A glutamate on a helix of the target, a YlxR domain-containing protein from Actinomycetes, sits where the heavy and light chains of an antibody Fv meet its surface. Leucines and arginines lie nearby, making the site partly nonpolar and partly charged. All structures, gains, losses and neutral effects described here are computational estimates, not measurements.

Target sequence: MRTCVGCRQCRPAAELVRLVADTGVNPPVVVIDHRKTMSGRGAWLHPDPECLGLAVQRKAFVRAFRIGGLTVDSDLLMREIESVATQRGRHKPATEEQVAEDMSTP

Starting design: VH: EVQLVQSGAEVKKPGSSVKVSCKASGGSIRDSAISWVRQAPGQGLEWMGGIFPRADFANYAQKFQGRVTITADESTSTAYMELSSLRSEDTAVYYCARKGFDEYYGELGIASWGQGTLVTVSS VL: NFMLTQPHSVSESPGKTVTISCTRSSGSSSLGWRYWYQQRPGSAPTTVIYRNDERPSGVPDRFSGSIDSSSNSASLTISGLKTEDEADYYCQSLDVNLFALVFGGGTKLTVL

The two are predicted to dock like this:
Amino acid sequence: MRTCVGCRQCRPAAELVRLVADTGVNPPVVVIDHRKTMSGRGAWLHPDPECLGLAVQRKAFVRAFRIGGLTVDSDLLMREIESVATQRGRHKPATEEQVAEDMSTP
Amino acid sequence: EVQLVQSGAEVKKPGSSVKVSCKASGGSIRDSAISWVRQAPGQGLEWMGGIFPRADFANYAQKFQGRVTITADESTSTAYMELSSLRSEDTAVYYCARKGFDEYYGELGIASWGQGTLVTVSS
Amino acid sequence: NFMLTQPHSVSESPGKTVTISCTRSSGSSSLGWRYWYQQRPGSAPTTVIYRNDERPSGVPDRFSGSIDSSSNSASLTISGLKTEDEADYYCQSLDVNLFALVFGGGTKLTVL
Repeated sequence: MRTCVGCRQCRPAAELVRLVADTGVNPPVVVIDHRKTMSGRGAWLHPDPECLGLAVQRKAFVRAFRIGGLTVDSDLLMREIESVATQRGRHKPATEEQVAEDMSTP
Repeated sequence: EVQLVQSGAEVKKPGSSVKVSCKASGGSIRDSAISWVRQAPGQGLEWMGGIFPRADFANYAQKFQGRVTITADESTSTAYMELSSLRSEDTAVYYCARKGFDEYYGELGIASWGQGTLVTVSS
Repeated sequence: NFMLTQPHSVSESPGKTVTISCTRSSGSSSLGWRYWYQQRPGSAPTTVIYRNDERPSGVPDRFSGSIDSSSNSASLTISGLKTEDEADYYCQSLDVNLFALVFGGGTKLTVL
């Protein structure tokens, strides 16, 4: 279970995306950790634009990562979040057998 | 099913304030996103602002910044919108609206609308 | 930052199909989901489409939504028109930079 930094609801981690600060660039930037393999402190967010906007407006990423000069590209993150939500729609548990072709595509 | 019931119609003088209530039945408003949307006579829908009680956050449209205050009382499951310094242009039907949520699909947009509250501003 | 433009009115006969467009002014392709609301005369709005093309429970399958990212637009399509479909229709999206809901101007559907 993880807390969405936007809406503050506690949900299973599978329903959320993991965000990390990429400090390998200047200024540091918030990125989506699609595979959940990147090191460092993580923040969790529902993959929907309202939760992203809420997190930005509440300065939730600055608070979570505690990194000076941290930047957030809201338009880029929104595009990536929409992509995640679309992909998850194809793999909904209620229709998994009806989308088995996703598993067979090389 | 969550229903939103708003307070009754009001007639106000210019320069005064109005506070409209929106009571949610059938659930807590703590995990809700409640928006306020108004509609002037013969006009379209205009977003005023919203509140996210669990996140302890309210946001307002730039047009209303400084005149509108949106609050929530979790103990009564009631949201409020207060608009100050009323003008004749503020004559409208004011709606509260609750965002839906599904554990598989996430956000569902506005799932419930209140019945509307007519506020008439006249001298 | 952006506006949503809808035709002021559309009309069509019962049993036919109508499409209502919703075009985002300038900006990059298809950012942000589109939502559609129906408002019958004298009534509060109700949701008929969320997230571009999904229907809430209880909304007939003759209501459908689509998106065209190349033209930065969304469409509401109503097939098998009924007289009860006569209403105003609004599209809506979120402006993530302002954290504000943006509504289109509305489209009056007349069923002749």

Binder residues carry H: for the heavy chain or L: for the light chain, and residues without a prefix belong to the target. Numbering runs sequentially along each chain.

Does H:E103T make the starting design stick better to the target?

Yes, it improves predicted binding. In CDR-H3, H:Glu103 rests against Arg11 and forms a salt bridge with it. Threonine keeps the contact without the charge pairing. H:Phe101 also reaches Cys7, and L:Ser30 replaces L:Leu31 against Arg79. The salt bridge appears dispensable, and a shorter side chain may let the loop settle better. The mutation is carried forward.

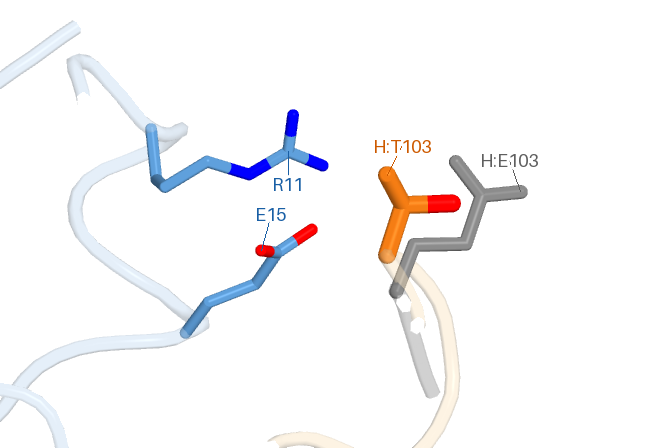
H:E103T beside Arg11 and Glu15, with the old side chain in gray, the new one in orange and target residues in blue. Only one of the repeated predictions is pictured each time, with dashes for its possible hydrogen bonds; some don't hold up in repeat predictions, and the text doesn't count them.

True or false: H:K99N strengthens binding to the target.

False; predicted binding gets far weaker than in the best design so far. H:Lys99 of CDR-H3 lies against Glu50, the central glutamate, and makes a salt bridge with it. Asparagine is shorter and neutral, so losing that pairing is a plausible cause, but the variant cannot be placed reliably on the target. Lysine stays.

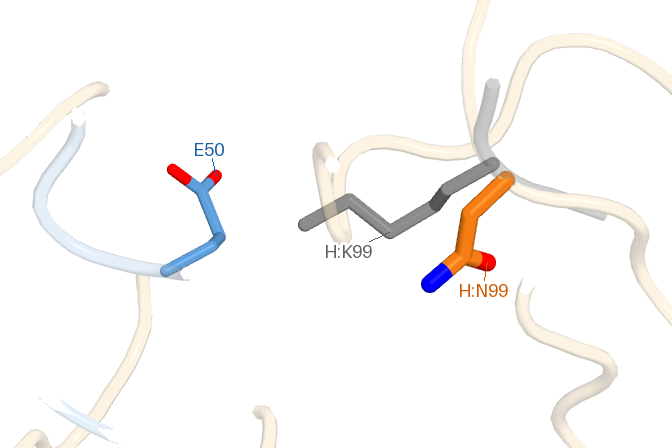
H:K99N shown with the target's Glu50.

Is binding to the target diminished in the L:R55N variant?

Yes, it is predicted to be diminished. Neither arginine nor asparagine at this CDR-L2 position touches the target consistently. Elsewhere, Cys7 trades its contact with H:Phe101 for one with H:Ala55, and H:Tyr105 meets Arg88. These changes do not clearly explain the loss. Arginine is retained.

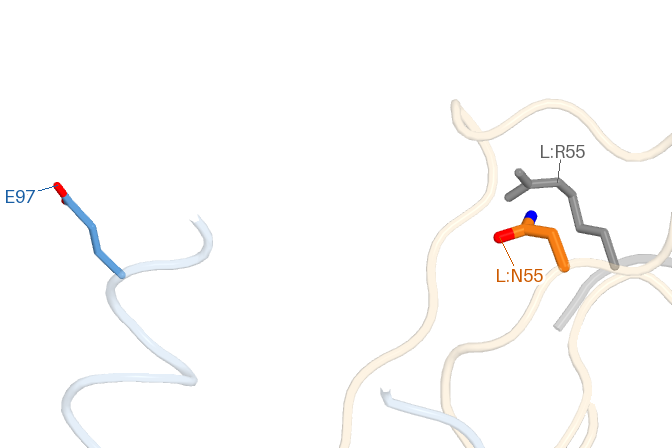
L:R55N shown with the target's Glu97.

Does L:L94N give better affinity than the best design so far has?

No, the computed affinity is poorer. L:Leu94 in CDR-L3 nestles against Pro49 and Glu50, whereas asparagine only grazes Pro49. CDR-H2 picks up contacts with Cys7 and Leu54, but H:Phe101 leaves Cys7 and Gln9, and L:Trp33 leaves Asp48. A polar amide is probably a poor cover for the proline ring, and leucine remains.

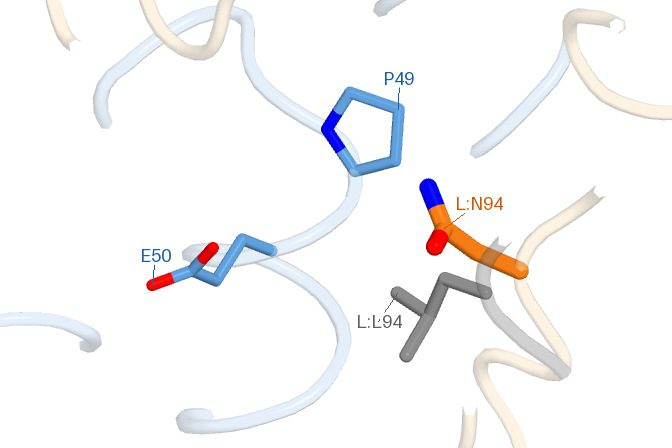
L:L94N with Pro49 and Glu50 of the target.

Does the H:A55D variant enhance binding?

No, it reduces modelled binding. H:Ala55 in CDR-H2 touches Arg58 and hydrogen-bonds to it through the backbone. Aspartate forms salt bridges with Arg8 and Arg58, but the backbone bond disappears and the binder shifts. H:Phe57 parts from Arg58, H:Phe101 from Gln9 and L:Ser30 from Arg79. Fitting in a larger side chain may cost more than the charge pairing returns. Alanine stays.

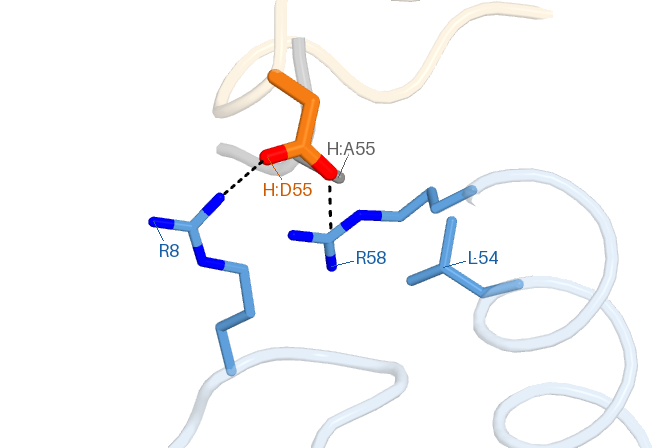
H:A55D with Arg8, Leu54 and Arg58, the old binder laid onto the new pose.

Would you expect H:F52Y to make the binder stick better?

Yes, binding is predicted to improve. In the best design so far, H:Phe52 of CDR-H2 leans on Leu54. Tyrosine preserves this contact while also touching Glu50 and hydrogen-bonding to it, although L:Ser30 loses Arg79. A ring tipped with a hydroxyl seems well suited to a spot where a leucine adjoins a carboxylate. The mutation is carried forward with H:E103T.

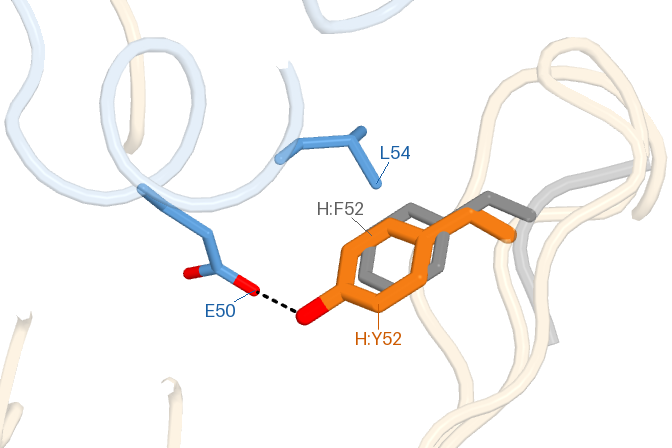
H:F52Y with Glu50 and Leu54 of the target.

True or false: H:A55E strengthens binding.

False; computed binding gets much weaker. Like aspartate, glutamate exchanges alanine's backbone hydrogen bond for salt bridges with Arg8 and Arg58, and H:Phe57 again loses Arg58. H:Arg54 also comes away from Gln9 and H:Phe101 from Cys51, while H:Asp102 pairs with Lys92. The added salt bridges apparently cannot make up for disturbed packing, and alanine is kept.

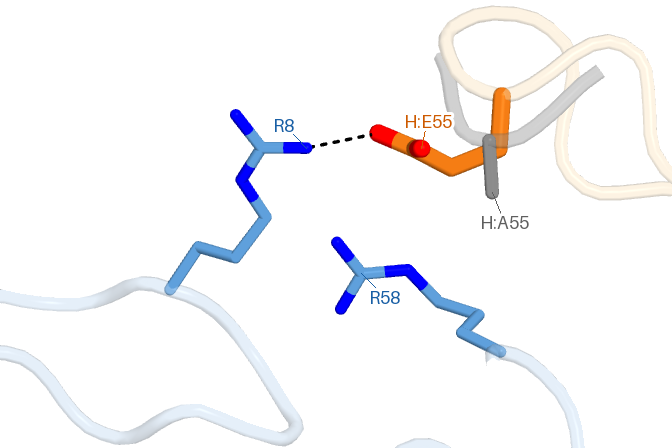
H:A55E with Arg8 and Arg58, the old binder superimposed on the new pose.

Is binding diminished in the H:R54I variant?

Yes, predicted binding is diminished. H:Arg54 of CDR-H2 lies along the strand residues Arg8 and Gln9, while isoleucine contacts only Arg8. The shorter, branched side chain probably lacks the reach to cover both. The mutation is set aside.

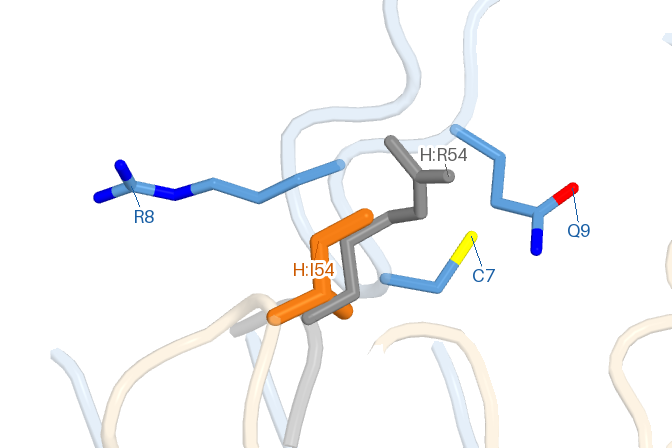
H:R54I with Cys7, Arg8 and Gln9 of the target.

Does H:R54W give better affinity than the best design so far has?

No, the expected affinity is far poorer. Tryptophan gives up Arg8 and Gln9 to sit against Cys7 and hydrogen-bond to its backbone. The backbone hydrogen bonds linking H:Ala55 to Arg58 and L:Trp33 to Glu82 are lost, as is the contact of H:Phe101 with Cys51. Arginine's long, flexible chain seems to follow this strand better than either replacement, and it remains.

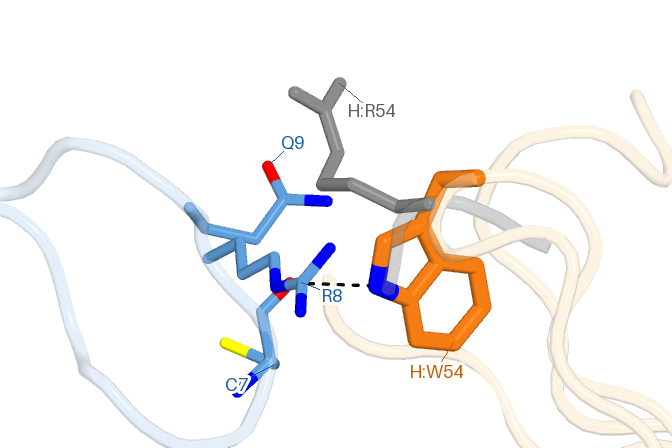
H:R54W shown with the target's Cys7, Arg8 and Gln9.

Does the L:F99L variant enhance binding?

Yes, it enhances modelled binding. At this CDR-L3 position, leucine covers the same helical patch as phenylalanine: Glu50, Gly53, Leu54 and Gln57. H:Lys99 gains a salt bridge with Asp48 and L:Asn97 a backbone hydrogen bond with Gln57, while H:Ala55 loses its bond to Arg58. The smaller nonpolar side chain may let neighboring residues seat more closely. The mutation is kept, making H:E103T + H:F52Y + L:F99L the best design so far.

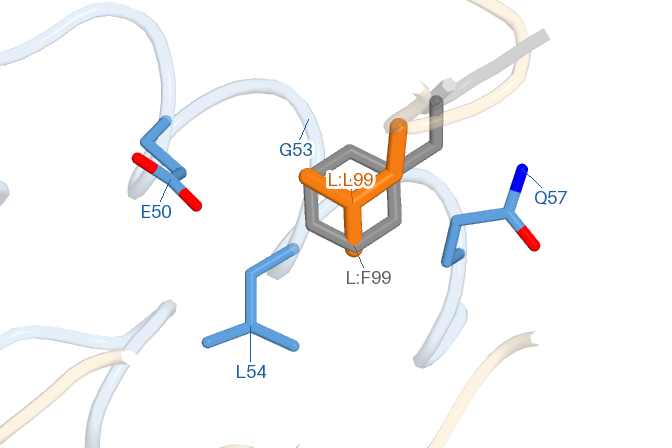
L:F99L with Glu50, Gly53, Leu54 and Gln57 of the target.

In your view, does H:D31N make the binder stick better?

No, predicted binding stays roughly where it is. Aspartate and asparagine both touch Gln9 from CDR-H1, suggesting that the charge matters little here. A new hydrogen bond from H:Arg54 to the backbone of Arg8 brings no clear benefit, and aspartate stays.

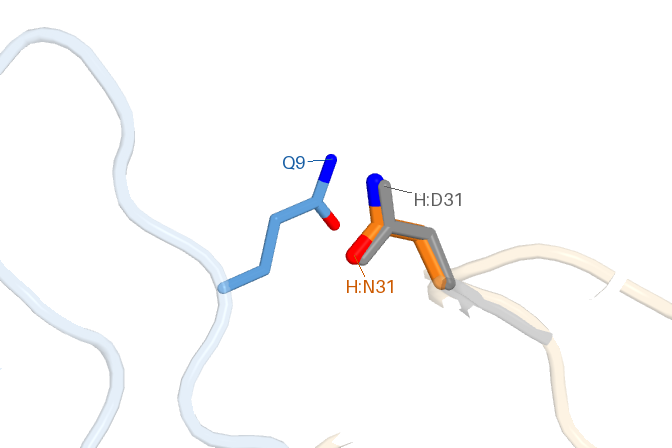
H:D31N shown with the target's Gln9.

True or false: H:A33R strengthens binding.

False; computed binding is essentially unchanged. H:Ala33 of CDR-H1 only brushes Glu50, whereas arginine lies against it and forms a salt bridge. Glu50 already has partners in H:Lys99 and H:Tyr52, so another may add little. The mutation is not carried forward.

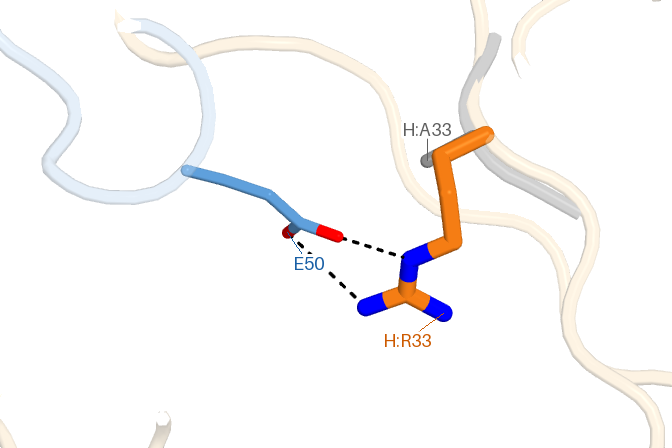
H:A33R shown with the target's Glu50.

Is binding diminished in the L:W33N variant?

Yes, the prediction is diminished binding. L:Trp33 in CDR-L1 spans Pro49, Glu82 and Ala85. Asparagine keeps the contact and backbone hydrogen bond with Glu82 but misses Pro49 and Ala85, and H:Tyr104 trades Glu15 for Lys92. The broad indole ring probably supplies nonpolar coverage that a small amide cannot. Tryptophan is retained.

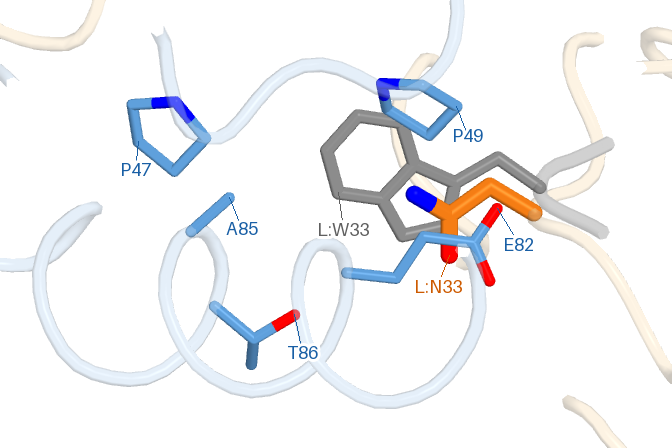
L:W33N with Pro47, Pro49, Glu82, Ala85 and Thr86 of the target.

Does H:A55Q give better affinity than the best design so far has?

No, the modelled affinity is poorer. H:Ala55 now touches Cys7 and Arg58. Glutamine keeps both, reaches Leu54 and hydrogen-bonds to the backbone of Cys7. However, the binder shifts: L:Asn97 gains a hydrogen bond to Ser74, but H:Lys99 loses its salt bridge with Asp48 and H:Tyr104 leaves Glu15. Since neutral and acidic replacements all fare worse, size is the likelier shared problem. Alanine stays.

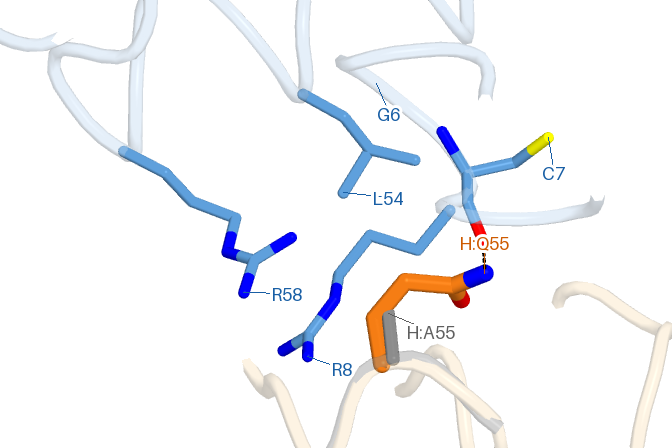
H:A55Q with Gly6, Cys7, Arg8, Leu54 and Arg58, the old binder laid onto the new pose.

The best design overall is H:E103T + H:F52Y + L:F99L, predicted to bind far better than the start, with a confidently modelled interface.

Final sequence: VH: EVQLVQSGAEVKKPGSSVKVSCKASGGSIRDSAISWVRQAPGQGLEWMGGIYPRADFANYAQKFQGRVTITADESTSTAYMELSSLRSEDTAVYYCARKGFDTYYGELGIASWGQGTLVTVSS VL: NFMLTQPHSVSESPGKTVTISCTRSSGSSSLGWRYWYQQRPGSAPTTVIYRNDERPSGVPDRFSGSIDSSSNSASLTISGLKTEDEADYYCQSLDVNLLALVFGGGTKLTVL

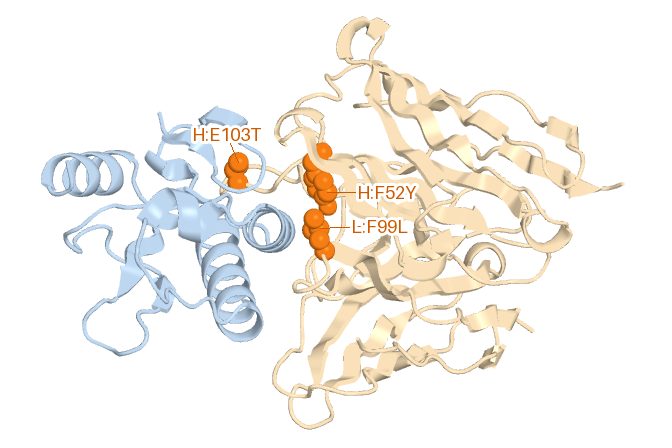
The whole final complex, with the target in pale blue, the binder in pale orange and the side chains that differ from the start as orange spheres.

The predictions favor a binder that meets Asp48 and Glu50 with the positive charge of H:Lys99 and offers Glu50 the hydroxyl of H:Tyr52. Around these, they favor fitted nonpolar side chains: L:Leu94 and the broad L:Trp33 over Pro49, and leucine in preference to phenylalanine at L:99. Toward the target's strands, they prefer a long, flexible H:Arg54, a small H:Ala55 and a compact, neutral H:Thr103. L:Arg55 is also preferred over asparagine, for reasons the contacts leave unclear.

The changes to avoid are enlarging H:Ala55, putting branched or bulky nonpolar groups at H:54, and swapping the central lysine or the residues covering Pro49 for a small amide. Extra salt bridges, as at H:33 and H:55, are no guarantee of better predicted binding and need to be weighed against the packing around them.